Side-chain chemistry of a minibinder against a TnsA endonuclease N-terminal domain-containing protein

A site that mixes exposed backbone, hydrophobic side chains and polar groups poses a problem of balance: a binder has to cover the greasy parts while replacing the hydrogen bonds that the polar parts would otherwise make with water. The target here, a TnsA endonuclease N-terminal domain-containing protein from Pseudomonadota, presented such a surface across strands, helices and loops. All structures and changes in binding described here came from computer predictions, with nothing measured at the bench.

Target sequence: MQSSYLEQKLEHLNQNLHEKFEDAFRKQTHVSSKFIGERRIKSRIGSRVSLFPSTKNEGLICLESNLELAHAISLERDENILQYRTQAVQIFISDQHFIIPDFIIKKSNGFEVHEIKPNLKTISERIFSRFKIAEEILKNHCIKFKTFDRHNLLSKQDYLFLNISYQRANHKILNKSDLDKAEIIINNAKFKIKEDLYLLMQSNNLNPMIADYFIFYKKILGV

Starting minibinder, 93 residues: MSLKEEVLALVKQALKDGNDLLEIMAMVVYLEQEKGNGLASAVDADDDSDPDNIIFIFNDQMFNADGSIKFVRVNISDDGENVSVRVYGEDEL

Modelled complex:
């Protein structure tokens, strides 16, 4: 352990961390206003970004890699994730340095931080050390720290497939009455591919996009 | 006006008005969401192969009677002077 002085100083710098998480989840995301809320990323052609229509952020968010897009799809799909925000808080790892996590997560049982890397096996010793420091600080505030890479993120084929179903599943024309009706129909039917489900909805005079709701949120095709 | 012509006109006007790439992506996505009452997205065309390509993914039943999604690829030259637009369906990828 470094001296107890350094530990006390980091604790002081991070003393309001839980309140900062609460505030971040209380704010309406400004990414959804007009174009992109507060313009963190200056006008740069060539940035590897996606604009993703997040229901859990209630608007359009900017994702800085395809790996972050893959993770956002998983977060939208996971019923245990109540809210998430991107690059929303600072966590001090020394008196001069902080990290800004890719995601902060709100669940019914607490908060999590998620960091995305292309490959966790090839991160530098410096990055690994910063993650270990951040994890320990977060643990002291009862916040879980998780890291993700290509091994546990959705493949490109899967997140592209699921993004299509996600967009259709959130169409404004869908309503609870039709979803309840469709659930009964689907539970009493056999199907193998999404085209079977589209035909099933059509044959029952339901909008085919209802099938995408069950594919995405109820995972009825095993993707 | 065709979807290709509509997107081309919008992107060219937005460039003329001084909007950057992210602003243009957001303008197109929001406009298409209003038209279709569904979600739309904009995605970097490839991981690292061509940073000037944007793929818009639209879920607008007015464009596809069968509910399929149209993909719109926009290429903008580095100086912003040349814009090309290509429209294709899922089965053309």
């Amino acid at each position: 352990m470094q001296s107890s002085y350094l530990e006390q100083k980091l604790e002081h710098l991070n003393q309001n961390l839980h309140e900062k998480f609460e505030d971040a989840f209380r704010k309406q995301t400004h990414v959804s206003s007009k174009f992109i809320g507060e313009r963190r990323i200056k006008s740069r052609i060539g940035s590897r970004v996606s604009l993703f229509p997040s229901t859990k952020n209630e608007g359009l968010i900017c994702l800085e890699s395809n790996l972050e897009l893959a993770h956002a799809i998983s977060l939208e799909r996971d019923e245990n994730i109540l809210q998430y925000r991107t690059q929303a808080v600072q966590i001090f790892i020394s008196d001069q340095h902080f990290i800004i996590p890719d995601f902060i997560i709100k669940k019914s049982n607490g908060f999590e931080v998620h960091e995305i890397k292309p490959n966790l096996k090839t991160i530098s010793e410096r990055i690994f050390s910063r993650f270990k420091i951040a994890e320990e600080i977060l643990k002291n505030h009862c916040i879980k720290f998780k890291t993700f890479d290509r091994h546990n993120l959705l493949s490109k084929q899967d997140y592209l497939f699921l993004n299509i179903s996600y967009q259709r599943a959130n169409h404004k024309i869908l309503n609870k009455s039709d979803l309840d009706k469709a659930e009964i129909i689907i539970n009493n039917a056999k199907f193998k591919i999404k085209e079977d489900l589209y035909l099933l909805m059509q044959s029952n005079n339901l909008n085919p996009m209802i099938a995408d709701y069950f594919i995405f949120y109820k995972k009825i095709l095993g993707v | 006006m065709s979807l290709k012509e509509e997107v081309l006109a919008l992107v060219k006007q937005a460039l003329k008005d001084g909007n950057d790439l992210l602003e243009i992506m957001a303008m197109v996505v929001y406009l298409e969401q209003e038209k279709g009452n569904g979600l739309a997205s904009a995605v970097d065309a490839d991981d690292d192969s061509d940073p000037d390509n944007i793929i818009f993914i639209f879920n607008d039943q007015m464009f596809n009677a069968d509910g399929s999604i149209k993909f719109v690829r926009v290429n903008i030259s580095d100086d912003g002077e040349n814009v090309s637009v290509r429209v294709y369906g899922e089965d053309e990828l």

In the starting model, the binder's second helix lay against target residues including Ile41, Leu51 and Leu60. Its first strand made a backbone hydrogen bond with target Leu51, and the loop between that helix and strand reached target Tyr166, Gln167 and Lys172. Each step tested one mutation on the working design, meaning the best design up to that point.

The first step, Q61A, shortened a glutamine in the binder's second strand that only grazed target Asn207 and Met209. Predicted affinity was about the same, and the starting sequence remained the working design. Ala61 brushed target His171, while elsewhere binder Glu90 gained a salt bridge with target Arg168 and binder Asn37 lost its backbone hydrogen bond with target Lys172. The glutamine probably contributed little from its place at the rim.

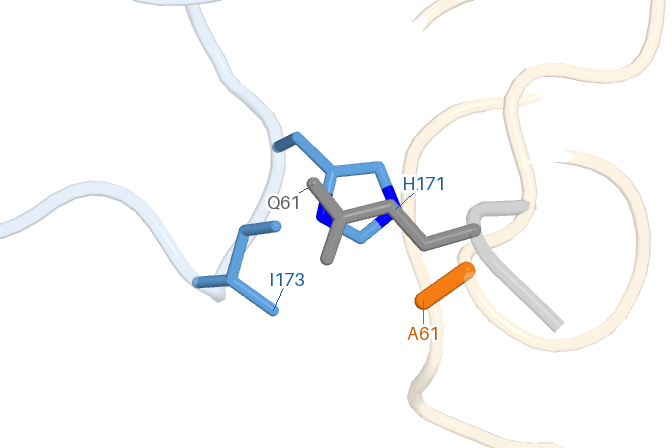
Q61A near target His171 and Ile173, with the old binder laid onto the new pose, the old side chain in gray, the new one in orange and target residues in blue. Throughout, dashed lines are the polar contacts of just the one model drawn; only those that persist from model to model count as bonds in the text.

F56Y added a hydroxyl to binder Phe56, a second-strand residue with no consistent target contact. The variant outperformed the working design in silico and took its place. Tyr56 had no regular partner on the target either, but the binder shifted and shed some packing, including that of its Val43 against target Leu69. These contacts did not explain the gain.

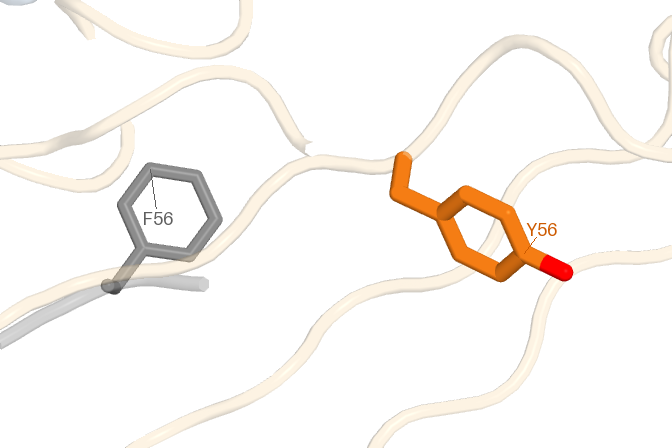
F56Y, with the old binder laid onto the new pose and no target residue close enough to be drawn.

L39N put an amide in place of binder Leu39, a loop residue nestled among target Pro53, Tyr166, Gln167 and Asn170. Predicted affinity was far lower, so the leucine stayed. The variant could not be placed on the target with confidence. Asparagine is close to leucine in size but much more polar, and it probably made a poor cover for the proline and tyrosine rings.

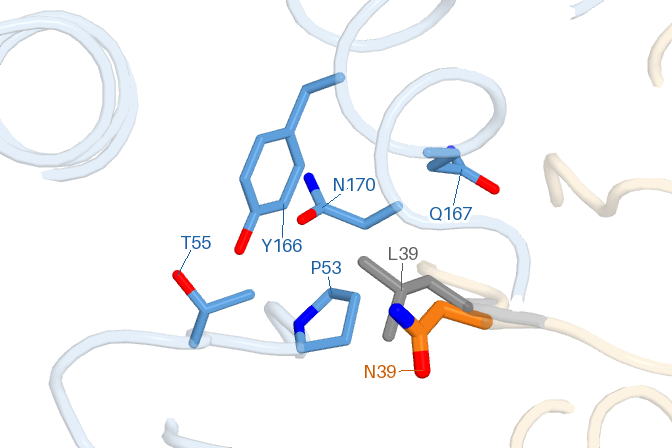
L39N among target Pro53, Thr55, Tyr166, Gln167 and Asn170.

In the same binder loop, N37W replaced an asparagine that rested against target Lys172 and shared a backbone hydrogen bond with it. This mutation underperformed by a wide margin in silico and was dropped. No reliable pose emerged, so the cause was uncertain, though a bulky indole may have been hard to accommodate where the two backbones met.

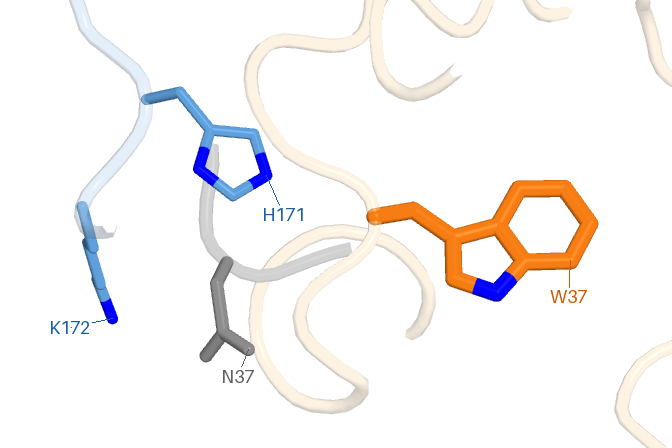
N37W near target His171 and Lys172, with the variant laid onto the earlier design's pose.

The next step, V43H, changed a valine in the binder's first strand that lay against target Arg48 and Ser50. Predicted affinity was higher, and the mutation joined F56Y in the working design. His43 packed against target Ser50, and binder Leu22 gained contact with target Cys62. A flat, polar imidazole may have suited the serine's surroundings better than a branched hydrocarbon did.

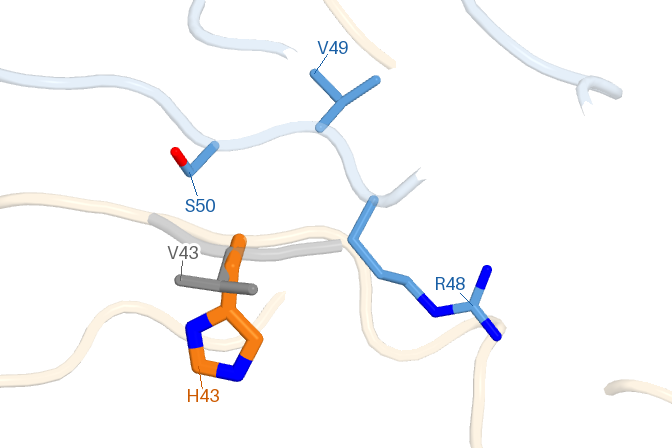
V43H beside target Arg48, Val49 and Ser50.

Q33K placed a positive charge in the binder's second helix, where Gln33 had only skimmed target Pro53 and Leu60. In silico the variant underperformed severely, and it was set aside. Its position on the target was too uncertain for contacts to be read. One possible reason was the cost of bringing a charged group close to nonpolar side chains.

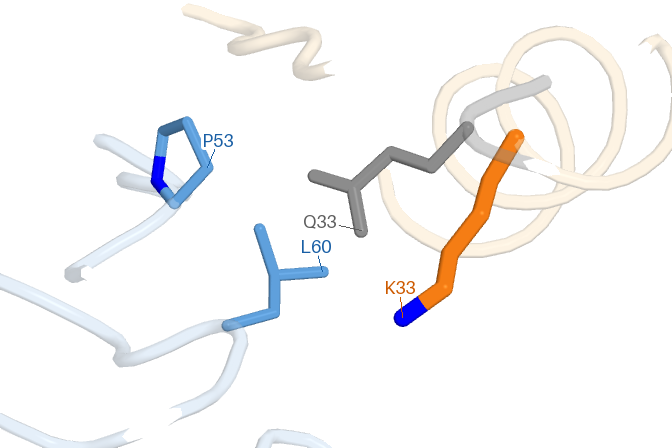
Q33K near target Pro53 and Leu60.

A42Y introduced an aromatic ring at binder Ala42, whose contact was a backbone-to-backbone hydrogen bond with target Leu51. The result was a much lower predicted affinity, and alanine was retained. Tyr42 kept the bond and added packing against target Ser50 and Leu51, but the pose moved. The binder's second helix lost contacts, from Leu22 to target Cys62, Met25 to target Leu51 and Ala26 to target Val31. The ring seemed to gain its local packing at the helix's expense.

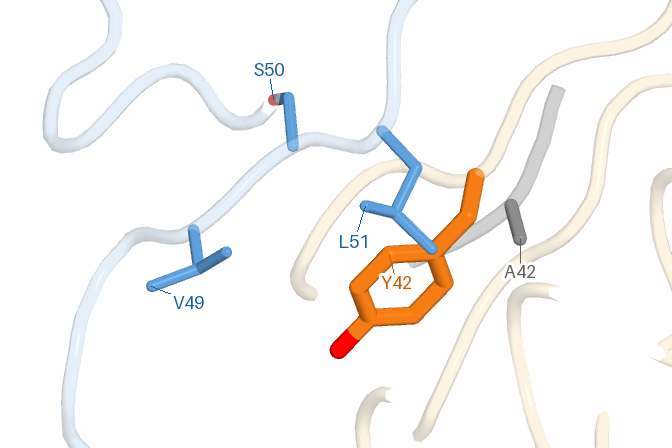
A42Y beside target Val49, Ser50 and Leu51.

A42V tried a small branched side chain at the same binder alanine, across from target Leu51. It fell far short of the working design in silico and was not kept. The prediction gave no dependable arrangement of the two chains. Valine generally favors strands, so the result suggested that local fit mattered more here than strand preference.

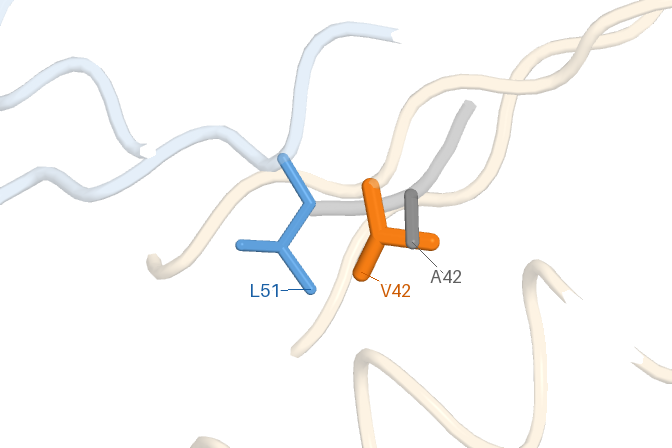
A42V beside target Leu51.

L39Y exchanged binder Leu39, still in contact with target Pro53, Tyr166, Gln167 and Asn170, for tyrosine. Predicted affinity dropped sharply, and the working design was unchanged. Tyr39 kept those neighbors and added a hydrogen bond to target Thr55, yet the binder shifted and its second helix lost packing against target Val31 and Cys62. In this version of the binder, making room for the ring may have disturbed the fit elsewhere.

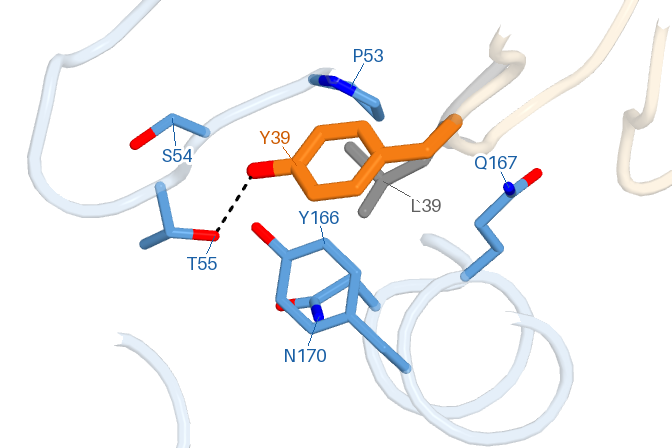
L39Y among target Pro53, Ser54, Thr55, Tyr166, Gln167 and Asn170.

With A42S, binder Ala42 gained a hydroxyl next to its backbone bond with target Leu51. The variant underperformed heavily in silico and was discarded. Ser42 preserved the bond, but binder Leu22 lost its packing against target Val31, Leu51 and Cys62. Taken with tyrosine and valine, serine suggested that this position needed a side chain both very small and nonpolar.

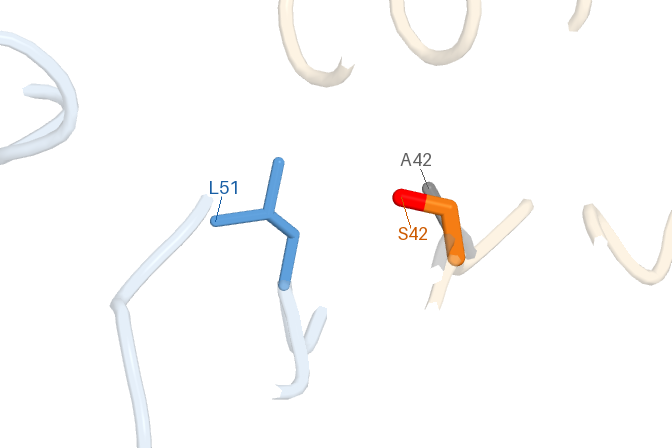
A42S beside target Leu51.

N64L made a hydrophobic residue of binder Asn64, which lay in the second strand in faint contact with target His171 and Met209. Predicted affinity rose, and the mutation was carried forward. Leu64 touched the same residues just as lightly, but the backbone of neighboring binder Ala65 gained a hydrogen bond to target His171. The benefit may therefore have come indirectly, through the positioning of the adjacent loop.

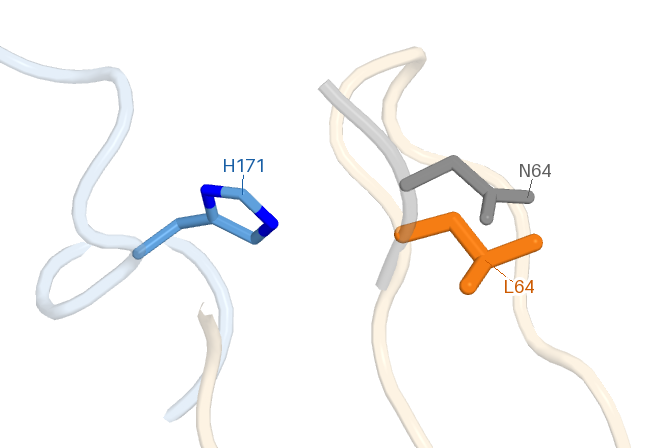
N64L near target His171.

N37G removed the side chain of binder Asn37, which now hydrogen-bonded through its backbone to target His171 and Lys172 and also leaned on that lysine. Much lower predicted affinity kept the mutation out of the working design. Gly37 retained only the backbone bond with target Lys172, the pose changed, and binder Ala65 lost its bonds to target His171 and Asn207. Lost packing and a more flexible loop could both have contributed.

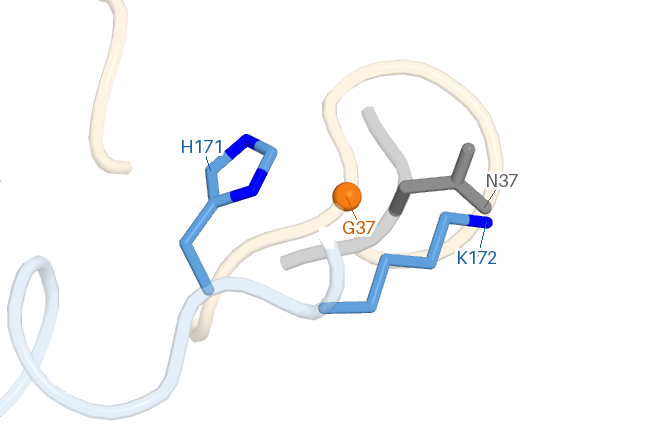
N37G near target His171 and Lys172.

At the end of the binder's second helix, G36S gave a side chain to a glycine whose backbone bonded to target His171. The variant underperformed in silico, so glycine remained. Ser36 kept that bond, but the binder moved and its Asn37 and Ala65 lost theirs to the same histidine, although binder Gln61 gained one. Glycine can adopt backbone angles that are costly for other residues, which may have helped the chain turn here.

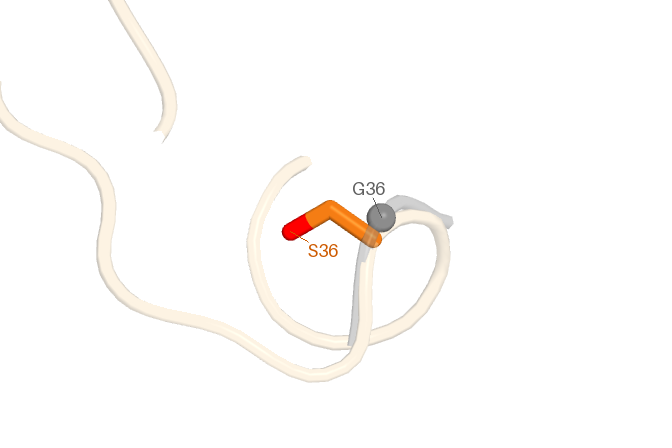
G36S, with no target residue close enough to be drawn.

H43V returned binder His43, which sat against target Ser50, to the starting valine. Predicted affinity was far lower, and histidine was kept. Val43 made only glancing contact with target Val49 and Ser50, and in the altered pose binder Asp44 lost a hydrogen bond to the backbone of target Val49. This agreed with the earlier step at this position and suggested that histidine helped seat the binder's strand.

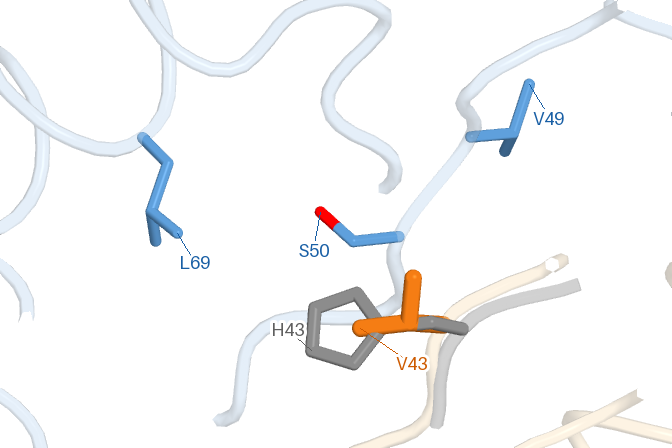
H43V near target Val49, Ser50 and Leu69.

Further along that strand, D46V replaced binder Asp46, which scarcely reached target Ser43 and Arg44. The mutation outperformed the working design in silico and was adopted. Val46 packed against both residues and formed a backbone-to-backbone hydrogen bond with target Ile45, while binder Ser41 gained contact with target Pro53. Valine favors an extended backbone much more than aspartate does, so it plausibly lengthened the pairing between the chains.

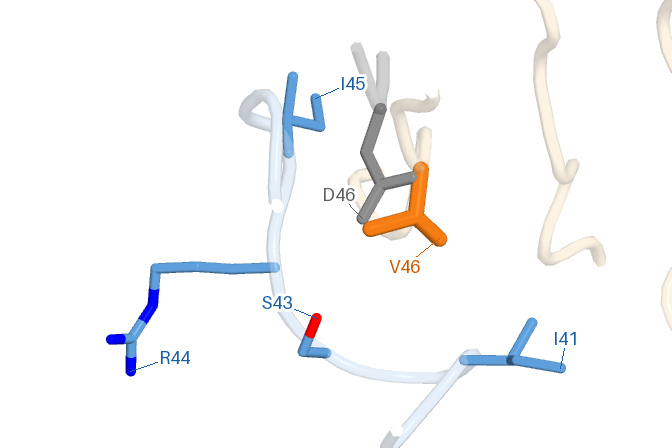
D46V beside target Ile41, Ser43, Arg44 and Ile45.

Q33R put arginine at binder Gln33, on the fringe of target Pro53 and Leu60. Predicted affinity was lower, and glutamine stayed. Arg33 only brushed target Gly59 and Leu60, while hydrogen bonds from binder Asn37 to target His171 and from binder Ser41 to target Gln167 disappeared. As with lysine, a long cationic side chain seemed ill suited to this spot.

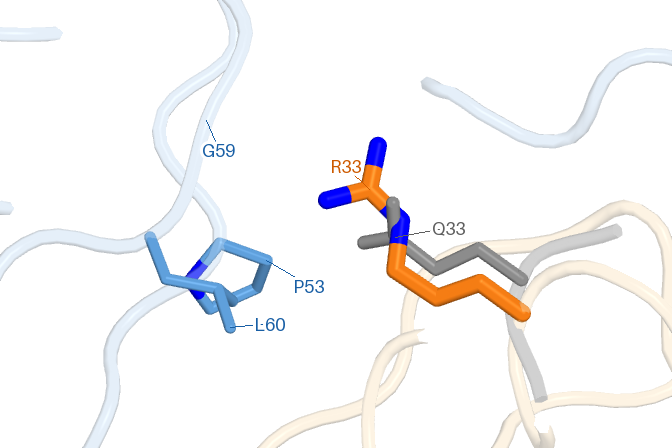
Q33R near target Pro53, Gly59 and Leu60.

N37Q added a methylene to binder Asn37, the loop residue engaged with target His171 and Lys172. The two designs performed about equally in silico, and the working design kept asparagine. Gln37 reproduced the backbone bonds and the packing against target Lys172. Set beside tryptophan and glycine, it suggested that a medium-sized polar side chain fitted here, with some freedom in length.

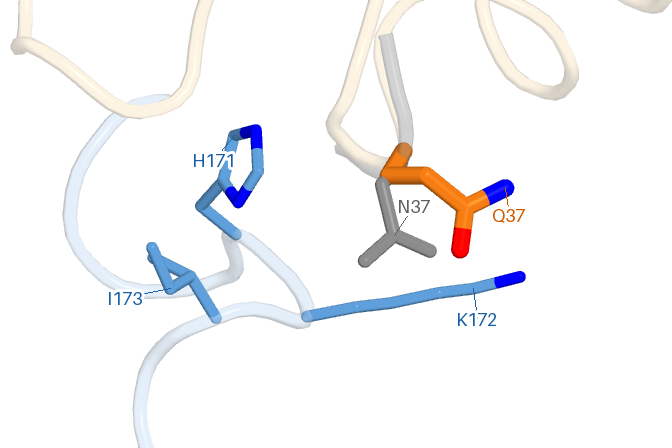
N37Q near target His171, Lys172 and Ile173.

L39Y was then applied to the working design that included N64L and D46V, where binder Leu39 still contacted target Pro53, Tyr166, Gln167 and Asn170. Predicted affinity was essentially unchanged, and leucine was retained. Tyr39 again kept those contacts and bonded to target Thr55. Binder Phe63 gained a backbone hydrogen bond to target His171, and binder Ser41 lost its packing against target Pro53. The intervening mutations may have steadied the complex enough to tolerate the ring, although neither could be credited alone.

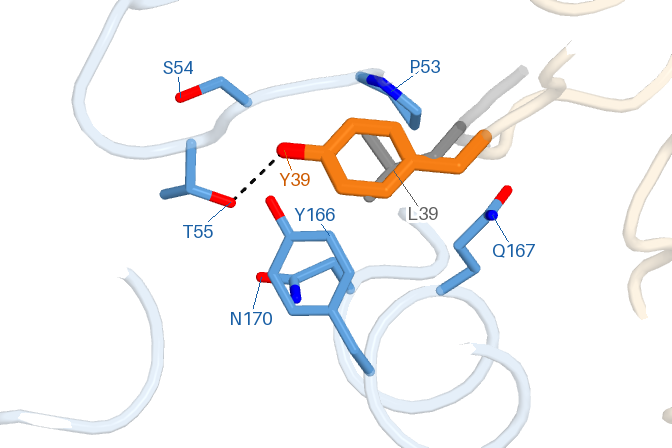
L39Y among target Pro53, Ser54, Thr55, Tyr166, Gln167 and Asn170.

The best design overall carried F56Y, V43H, N64L and D46V. It far outperformed the starting design in silico, and its interface was predicted with confidence.

Final sequence: MSLKEEVLALVKQALKDGNDLLEIMAMVVYLEQEKGNGLASAHDAVDDSDPDNIIYIFNDQMFLADGSIKFVRVNISDDGENVSVRVYGEDEL

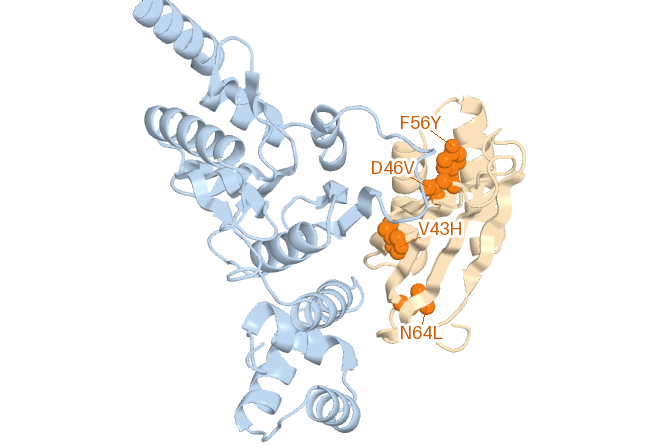
The whole final complex, with the target in pale blue, the binder in pale orange and the side chains that differ from the start as orange spheres.

The predictions favored a binder whose first strand paired with the target's backbone, with binder Ala42, Asp44 and Val46 bonded to target Leu51, Val49 and Ile45, respectively. Along that strand they preferred a tiny nonpolar side chain at position 42, histidine over valine at 43, and valine over aspartate at 46. Hydrophobic packing flanked the pairing in the final model: binder Leu22 and Met25 covered target Leu51, binder Val29 and Tyr30 covered target Leu60, and binder Leu21 and Tyr56 met target Ile41. Tyrosine was preferred to phenylalanine at 56, for reasons that remained unclear.

Around target Tyr166 to Lys172, the predictions favored glycine at binder position 36, an amide at 37, and leucine at both 39 and 64, with tyrosine at 39 tolerated only in the later design. The changes to avoid were a positive charge at binder position 33, added bulk or polarity at 42, a small polar residue at 39, and either extreme of size at 37.